Recognition of a BrnT family toxin by a nanobody

A glutamate in a helix, the first of three in a row, marks this site on a BrnT family toxin from Methanomicrobia. Basic side chains flank the acidic run, and a strand lies nearby. All structures and binding outcomes here are computed predictions, with no experimental affinity measurements behind them.

Target, possibly one domain of the protein: MIQISNKTFRYTKTARDQIALYSIDPYWLKERIKEEEWKRKGKTNEFQVSFIRRGAVYTIRVADYEDYILIISIHKTTSRKRIKEVRRGD

Starting nanobody: QVQLVESGGGLVQAGGSLRLSCAASGITVSSYAMAWYRQDPGKQRALVARIRASGSISYDDSVKGRFTISRDNAKNTVHLQMNSLKPEDTAVYYCNARKPGQEEPYWGQGTQVTVSS

Numbering is sequential along each chain, not by an antibody scheme. Changed residues belong to the binder, and their contact partners to the target. Each mutant is built on, and compared with, the best design so far, called the incumbent.

1. R98N replaces a CDR3 arginine that forms a salt bridge with target E35, close to the like charge of target R32. As for this change, the binder ends up with far weaker predicted binding. No reliable pose emerges. A short, neutral amide probably cannot replace the ion pair.

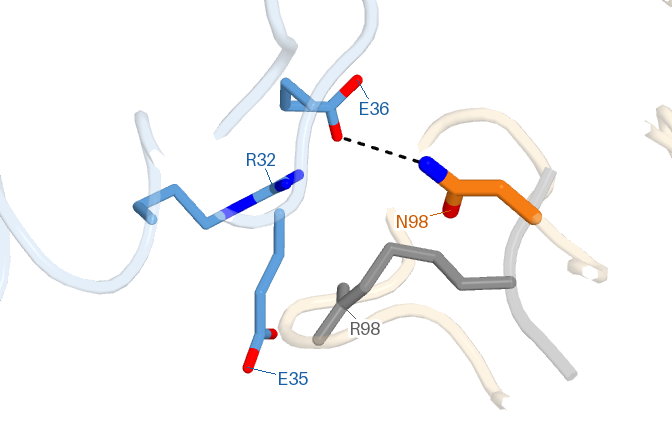
R98N near target R32, E35 and E36, with the old side chain gray, the new one orange and target residues blue. These views use one predicted model apiece and draw its polar contacts as dashes; the discussion ignores those that don't recur across predictions.

2. R98H puts an imidazole in place of the same bridging arginine. The verdict on this mutant: it is predicted to bind far worse. The pose is again uncertain. Histidine is shorter and mostly uncharged, which suggests that target E35 needs both reach and positive charge.

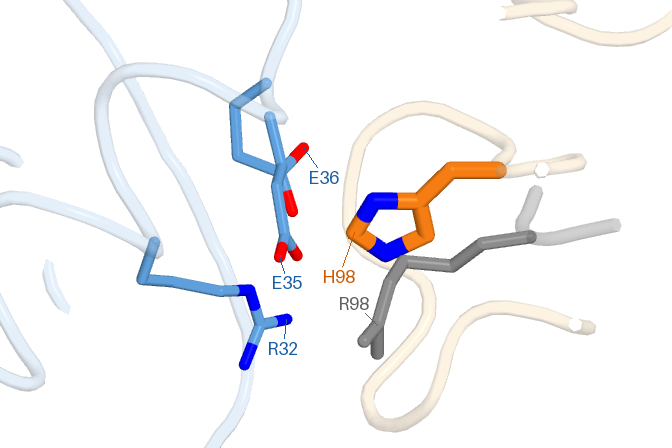
R98H near target R32, E35 and E36.

3. S58D changes a CDR2 serine with no steady contact, while Q102N shortens a CDR3 glutamine that lies against target R87 and hydrogen-bonds through its backbone to target R32. Introduced into the incumbent, the pair produces a predicted gain in binding and is carried forward. N102 keeps those contacts and adds a hydrogen bond to the R87 backbone; D58 only grazes target K34. The shorter amide may fit better, but neither change is tested alone.

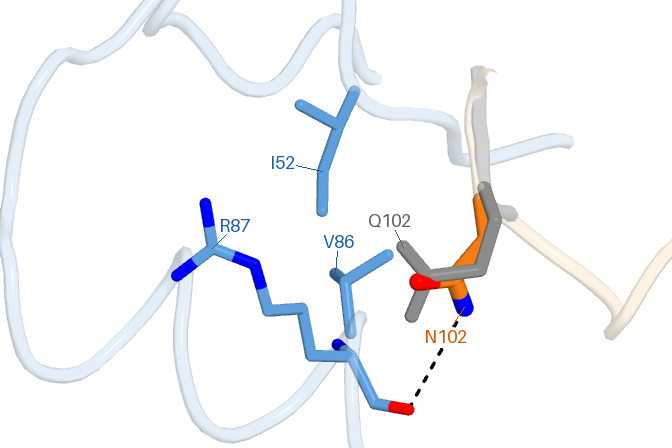
Q102N near target I52, V86 and R87.

4. R52K and S54N alter CDR2, where R52 hydrogen-bonds to the backbone of target K34 and E36, and S54 bonds to target E37 through backbone and side chain. As for this pair, modelled binding ends up far worse. K52 retains the backbone bonds, but N54 merely rests against E37, and binder A53 also loses its bond there. A loosened hold on E37 is a plausible cause.

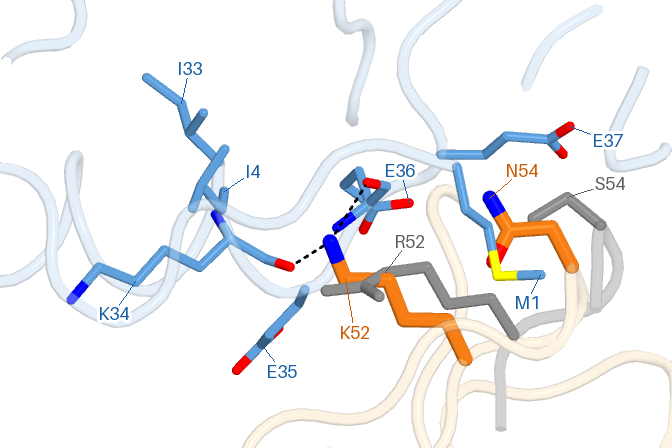
R52K and S54N near target K34, E35, E36 and E37.

5. R50W replaces a CDR2 arginine lying against target E35, and S54N again replaces the serine bonded to target E37. The result for this mutant: predicted binding is far weaker. W50 turns to target K34, bonding to its backbone, while N54 keeps only its backbone bond to E37. Removing a cation from the acidic run may be costly, though either change could be responsible.

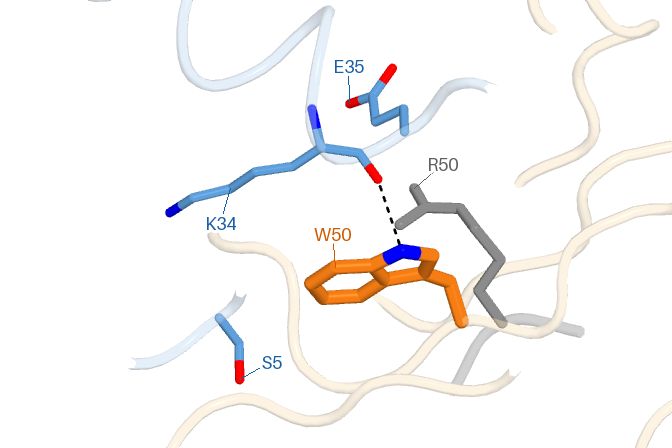
R50W near target S5, K34 and E35.

6. K99N and E103D shorten CDR3 residues: K99 touches target R88 and bonds to the R87 backbone, while E103 touches target R53 and bonds to the R54 backbone. Introduced into the incumbent, they produce a large predicted loss. Both replacements barely reach the target, and binder G101 loses its backbone bonds to target E36 and I52. The long side chains may hold the loop in register.

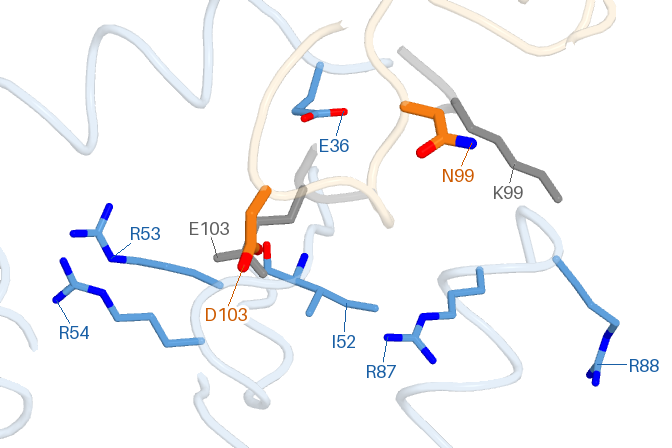
K99N and E103D near target I52, R53, R54, R87 and R88.

7. R50N changes only the arginine resting on target E35. As for this change, the binder is expected to bind far worse. N50 bonds to the backbone of target K34, and binder Y37 bonds to E35, but K99 and N102 lose their bonds to the target R87 backbone. Neutral hydrogen bonding seems a poor substitute for a long cation here.

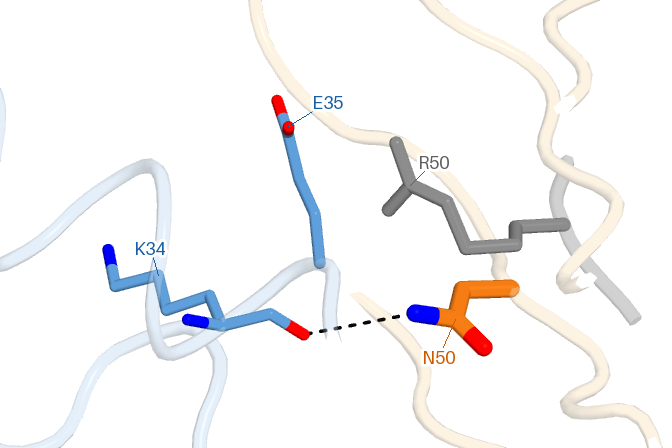
R50N near target K34 and E35.

8. G101L replaces the glycine whose backbone bonds to target E36 and I52, and E103D shortens the glutamate reaching target R53 and R54. The verdict on this mutant: computed binding is far poorer. No dependable pose is found. Leucine may crowd the loop, but E103D also appears in mutant 6 and could account for the loss.

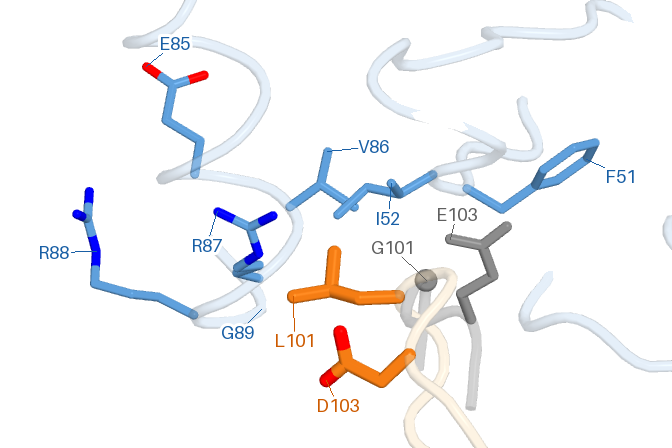
G101L and E103D laid onto the earlier design's pose, near target F51, I52, V86 and R87.

9. A33I enlarges a CDR1 alanine that has no steady target contact. Introduced into the incumbent, it produces a gain in predicted binding and is kept. I33 settles against target E36 and E37. Glutamates offer nonpolar methylene groups as well as charge, and isoleucine probably fills vacant space beside them.

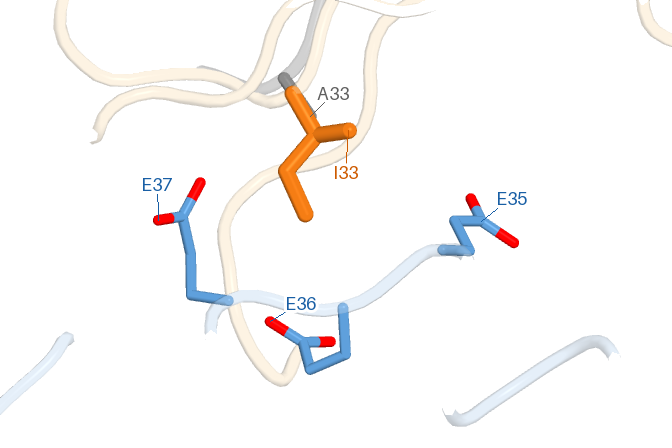
A33I near target E35, E36 and E37.

10. R50G removes the side chain that lies against target E35. As for this change, predicted binding ends up far worse. G50 makes no steady contact. Together with the asparagine result, this points to a need for arginine's length, its charge or both.

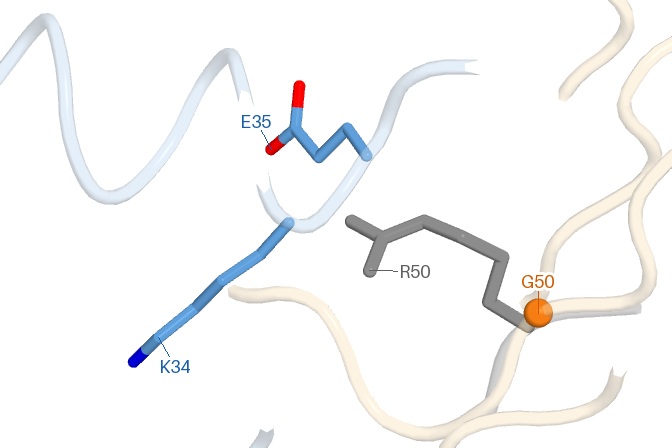
R50G near target K34 and E35.

11. I33L moves the branch point of the side chain touching target E36 and E37. The result for this mutant: it is predicted to bind about the same, and I33 stays. L33 covers both glutamates and also reaches target E35. Aliphatic bulk appears to matter more than exact shape.

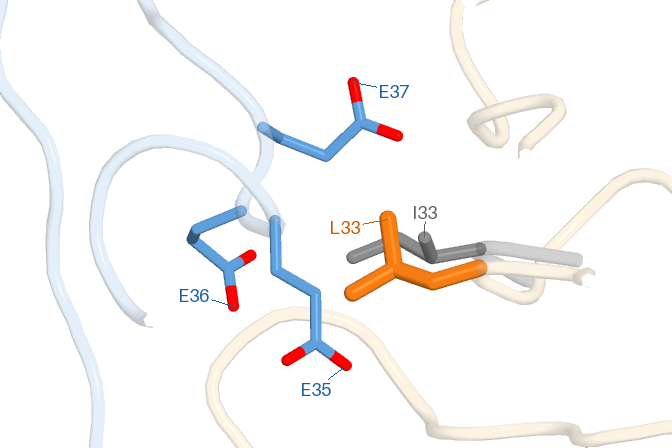
I33L near target E35, E36 and E37.

12. S31K replaces a CDR1 serine without steady contacts, and A53K a CDR2 alanine whose backbone bonds to target E37. Introduced into the incumbent, the lysines improve predicted binding, and both are carried forward. K53 keeps the backbone bond, lies along E37 and bonds to the backbone of target G89; K31 finds no steady partner. The contacts point toward K53, but either lysine could help by adding positive charge near the glutamates.

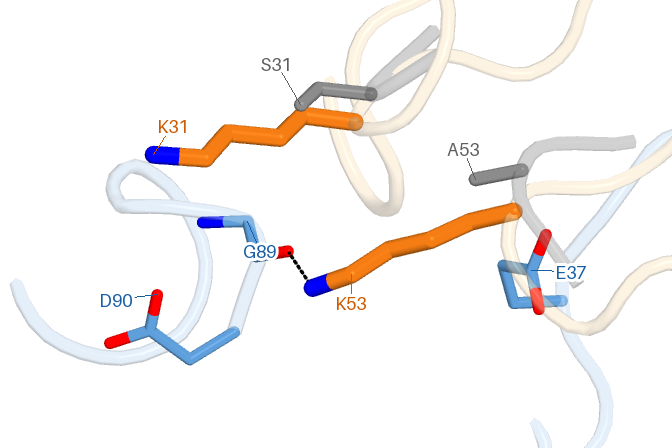
A53K and S31K with target E37, G89 and D90.

13. I33L and R50G together alter the residues covering target E36 and E37 and target E35, respectively. As for this combination, modelled binding ends up far weaker. L33 preserves its contacts, whereas G50 has no steady partner. The earlier single changes implicate the missing arginine.

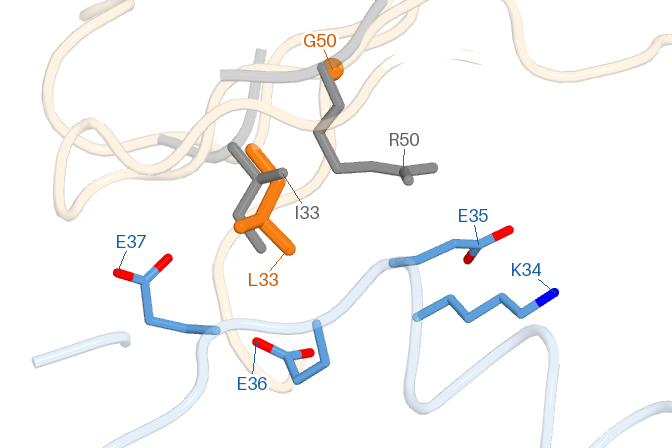
I33L and R50G near target K34, E35, E36 and E37.

14. Y59F removes the hydroxyl from a CDR2 tyrosine that only brushes target S5. The verdict on this mutant: predicted binding is about the same, and it is not kept. F59 is equally peripheral, so the hydroxyl probably contributes little.

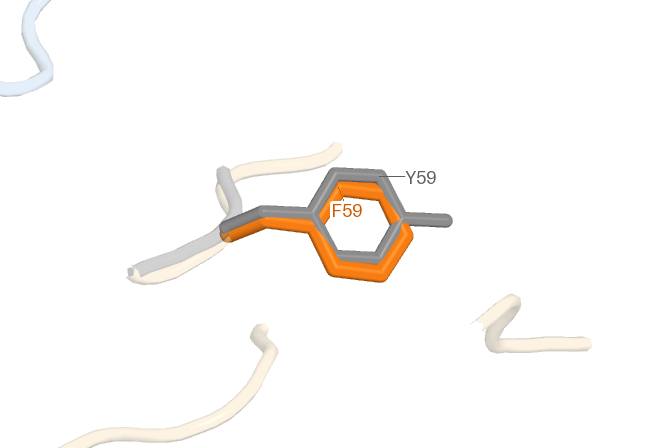
Y59F, with no target residue close enough to be drawn.

15. I33L again changes the residue against target E36 and E37, now with S56P at a CDR2 serine that grazes target M1 and I2. Introduced into the incumbent, the pair produces a predicted loss. L33 holds its contacts and P56 meets M1, but binder K64 loses its bond to target S5. Since I33L alone is neutral in an earlier background, proline's backbone constraint is the likelier cause.

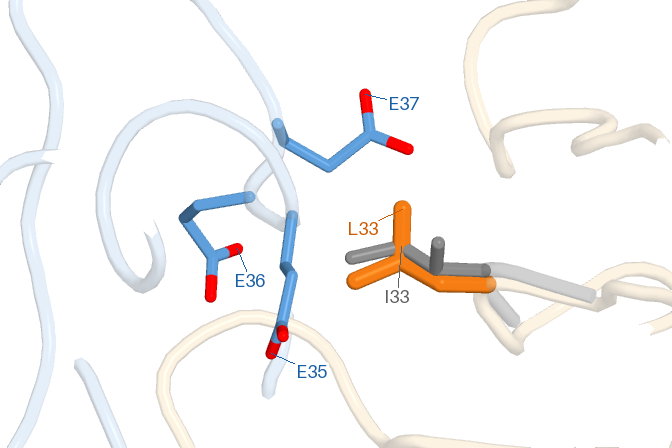
I33L near target E35, E36 and E37.

16. R52Y replaces the arginine bonded to the backbone of target K34 and E36, and N102Y the asparagine bonded to target R32 and R87. As for this pair, predicted binding ends up about as before, and the incumbent stands. Y52 keeps the K34 bond and lies against E36 and E37; Y102 stays on R87 without bonding to its backbone. Aromatic contact may offset the lost hydrogen bonds.

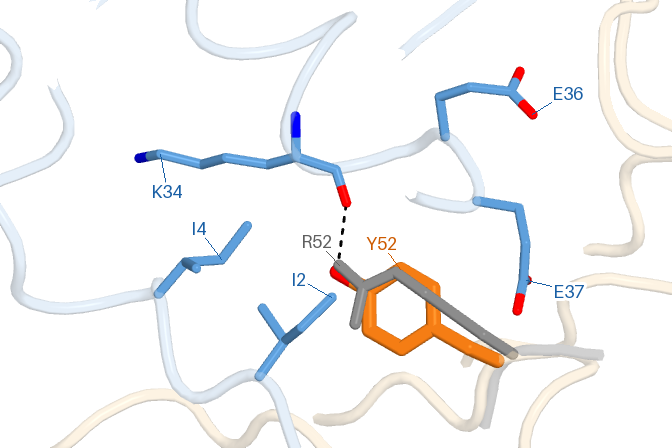
R52Y near target I2, I4, K34, E36 and E37.

17. S54A removes the hydroxyl of a serine that, in this incumbent, bonds to target E37 only through its backbone. The result for this mutant: expected binding is about the same, and S54 stays. A54 preserves that bond, so a small side chain seems sufficient.

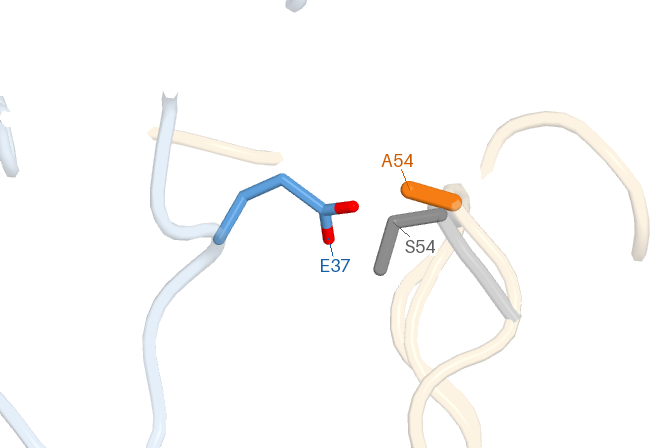
S54A near target E37.

18. N102R replaces the asparagine bonded to target R32 and R87, and E103L the glutamate contacting target R53 and R54. Introduced into the incumbent, they produce a large loss in computed binding. R102 keeps the hydrogen bonds but brings like charge close to R87, while L103 shifts to target W28 and R32. Repulsion and the loss of an acid among arginines may both contribute.

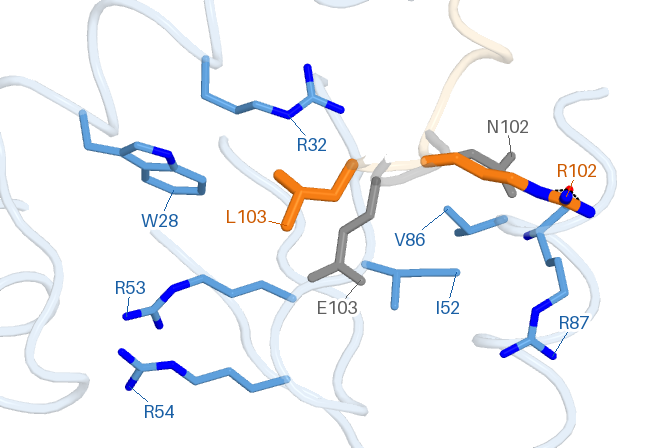
N102R and E103L near target W28, R32, R53, R54 and R87.

19. D58Y replaces an aspartate skimming target I2, I4 and K34, and G101R the glycine bonded to target E36 and I52. As for this pair, predicted binding ends up far worse. Y58 touches target S5, and R101 retains the backbone bonds while pressing against target S50 and V86. Binder K53, D61 and K99 lose contacts with target G89, N6 and R88, respectively, so added bulk at either position may displace the binder.

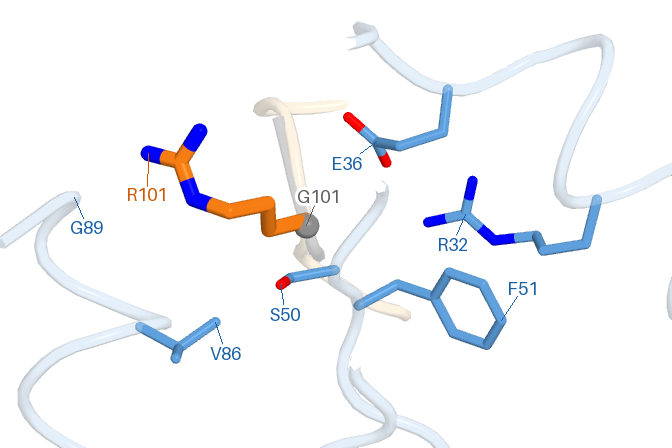
G101R near target R32, E36, S50, F51, V86 and G89.

The best design is mutant 12, carrying S31K, A33I, A53K, S58D and Q102N. Its modelled interface is confident, and it is predicted to bind far better than the starting nanobody.

Final sequence: QVQLVESGGGLVQAGGSLRLSCAASGITVSKYIMAWYRQDPGKQRALVARIRKSGSIDYDDSVKGRFTISRDNAKNTVHLQMNSLKPEDTAVYYCNARKPGNEEPYWGQGTQVTVSS

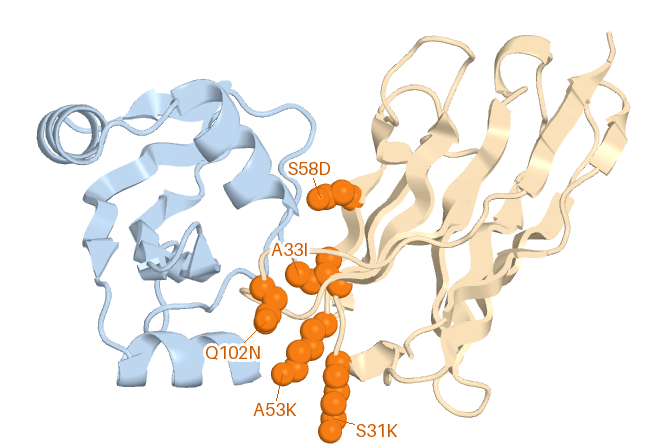
The final complex, with the target pale blue, the binder pale orange and side chains that differ from the start as orange spheres.

The predictions favor a binder that surrounds the target's E35–E37 run. Arginines at binder positions 50 and 98 attend E35, isoleucine or leucine at 33 covers E36 and E37, and CDR2 holds E37 through its backbone, with lysine at 53 and serine or alanine at 54. Position 52 can be arginine or, at least alongside Y102, tyrosine.

In CDR3, on the evidence of paired changes, they favor glycine at 101 against the target strand, a neutral residue at 102 beside target R87, and the long K99 and E103 reaching target R88 and R53. Replacing R50 or R98 is the clearest thing to avoid. Asparagine at 54, proline at 56, bulk at 101, positive charge at 102 and a shortened or nonpolar residue at 103 are also suspect, although none is tested alone.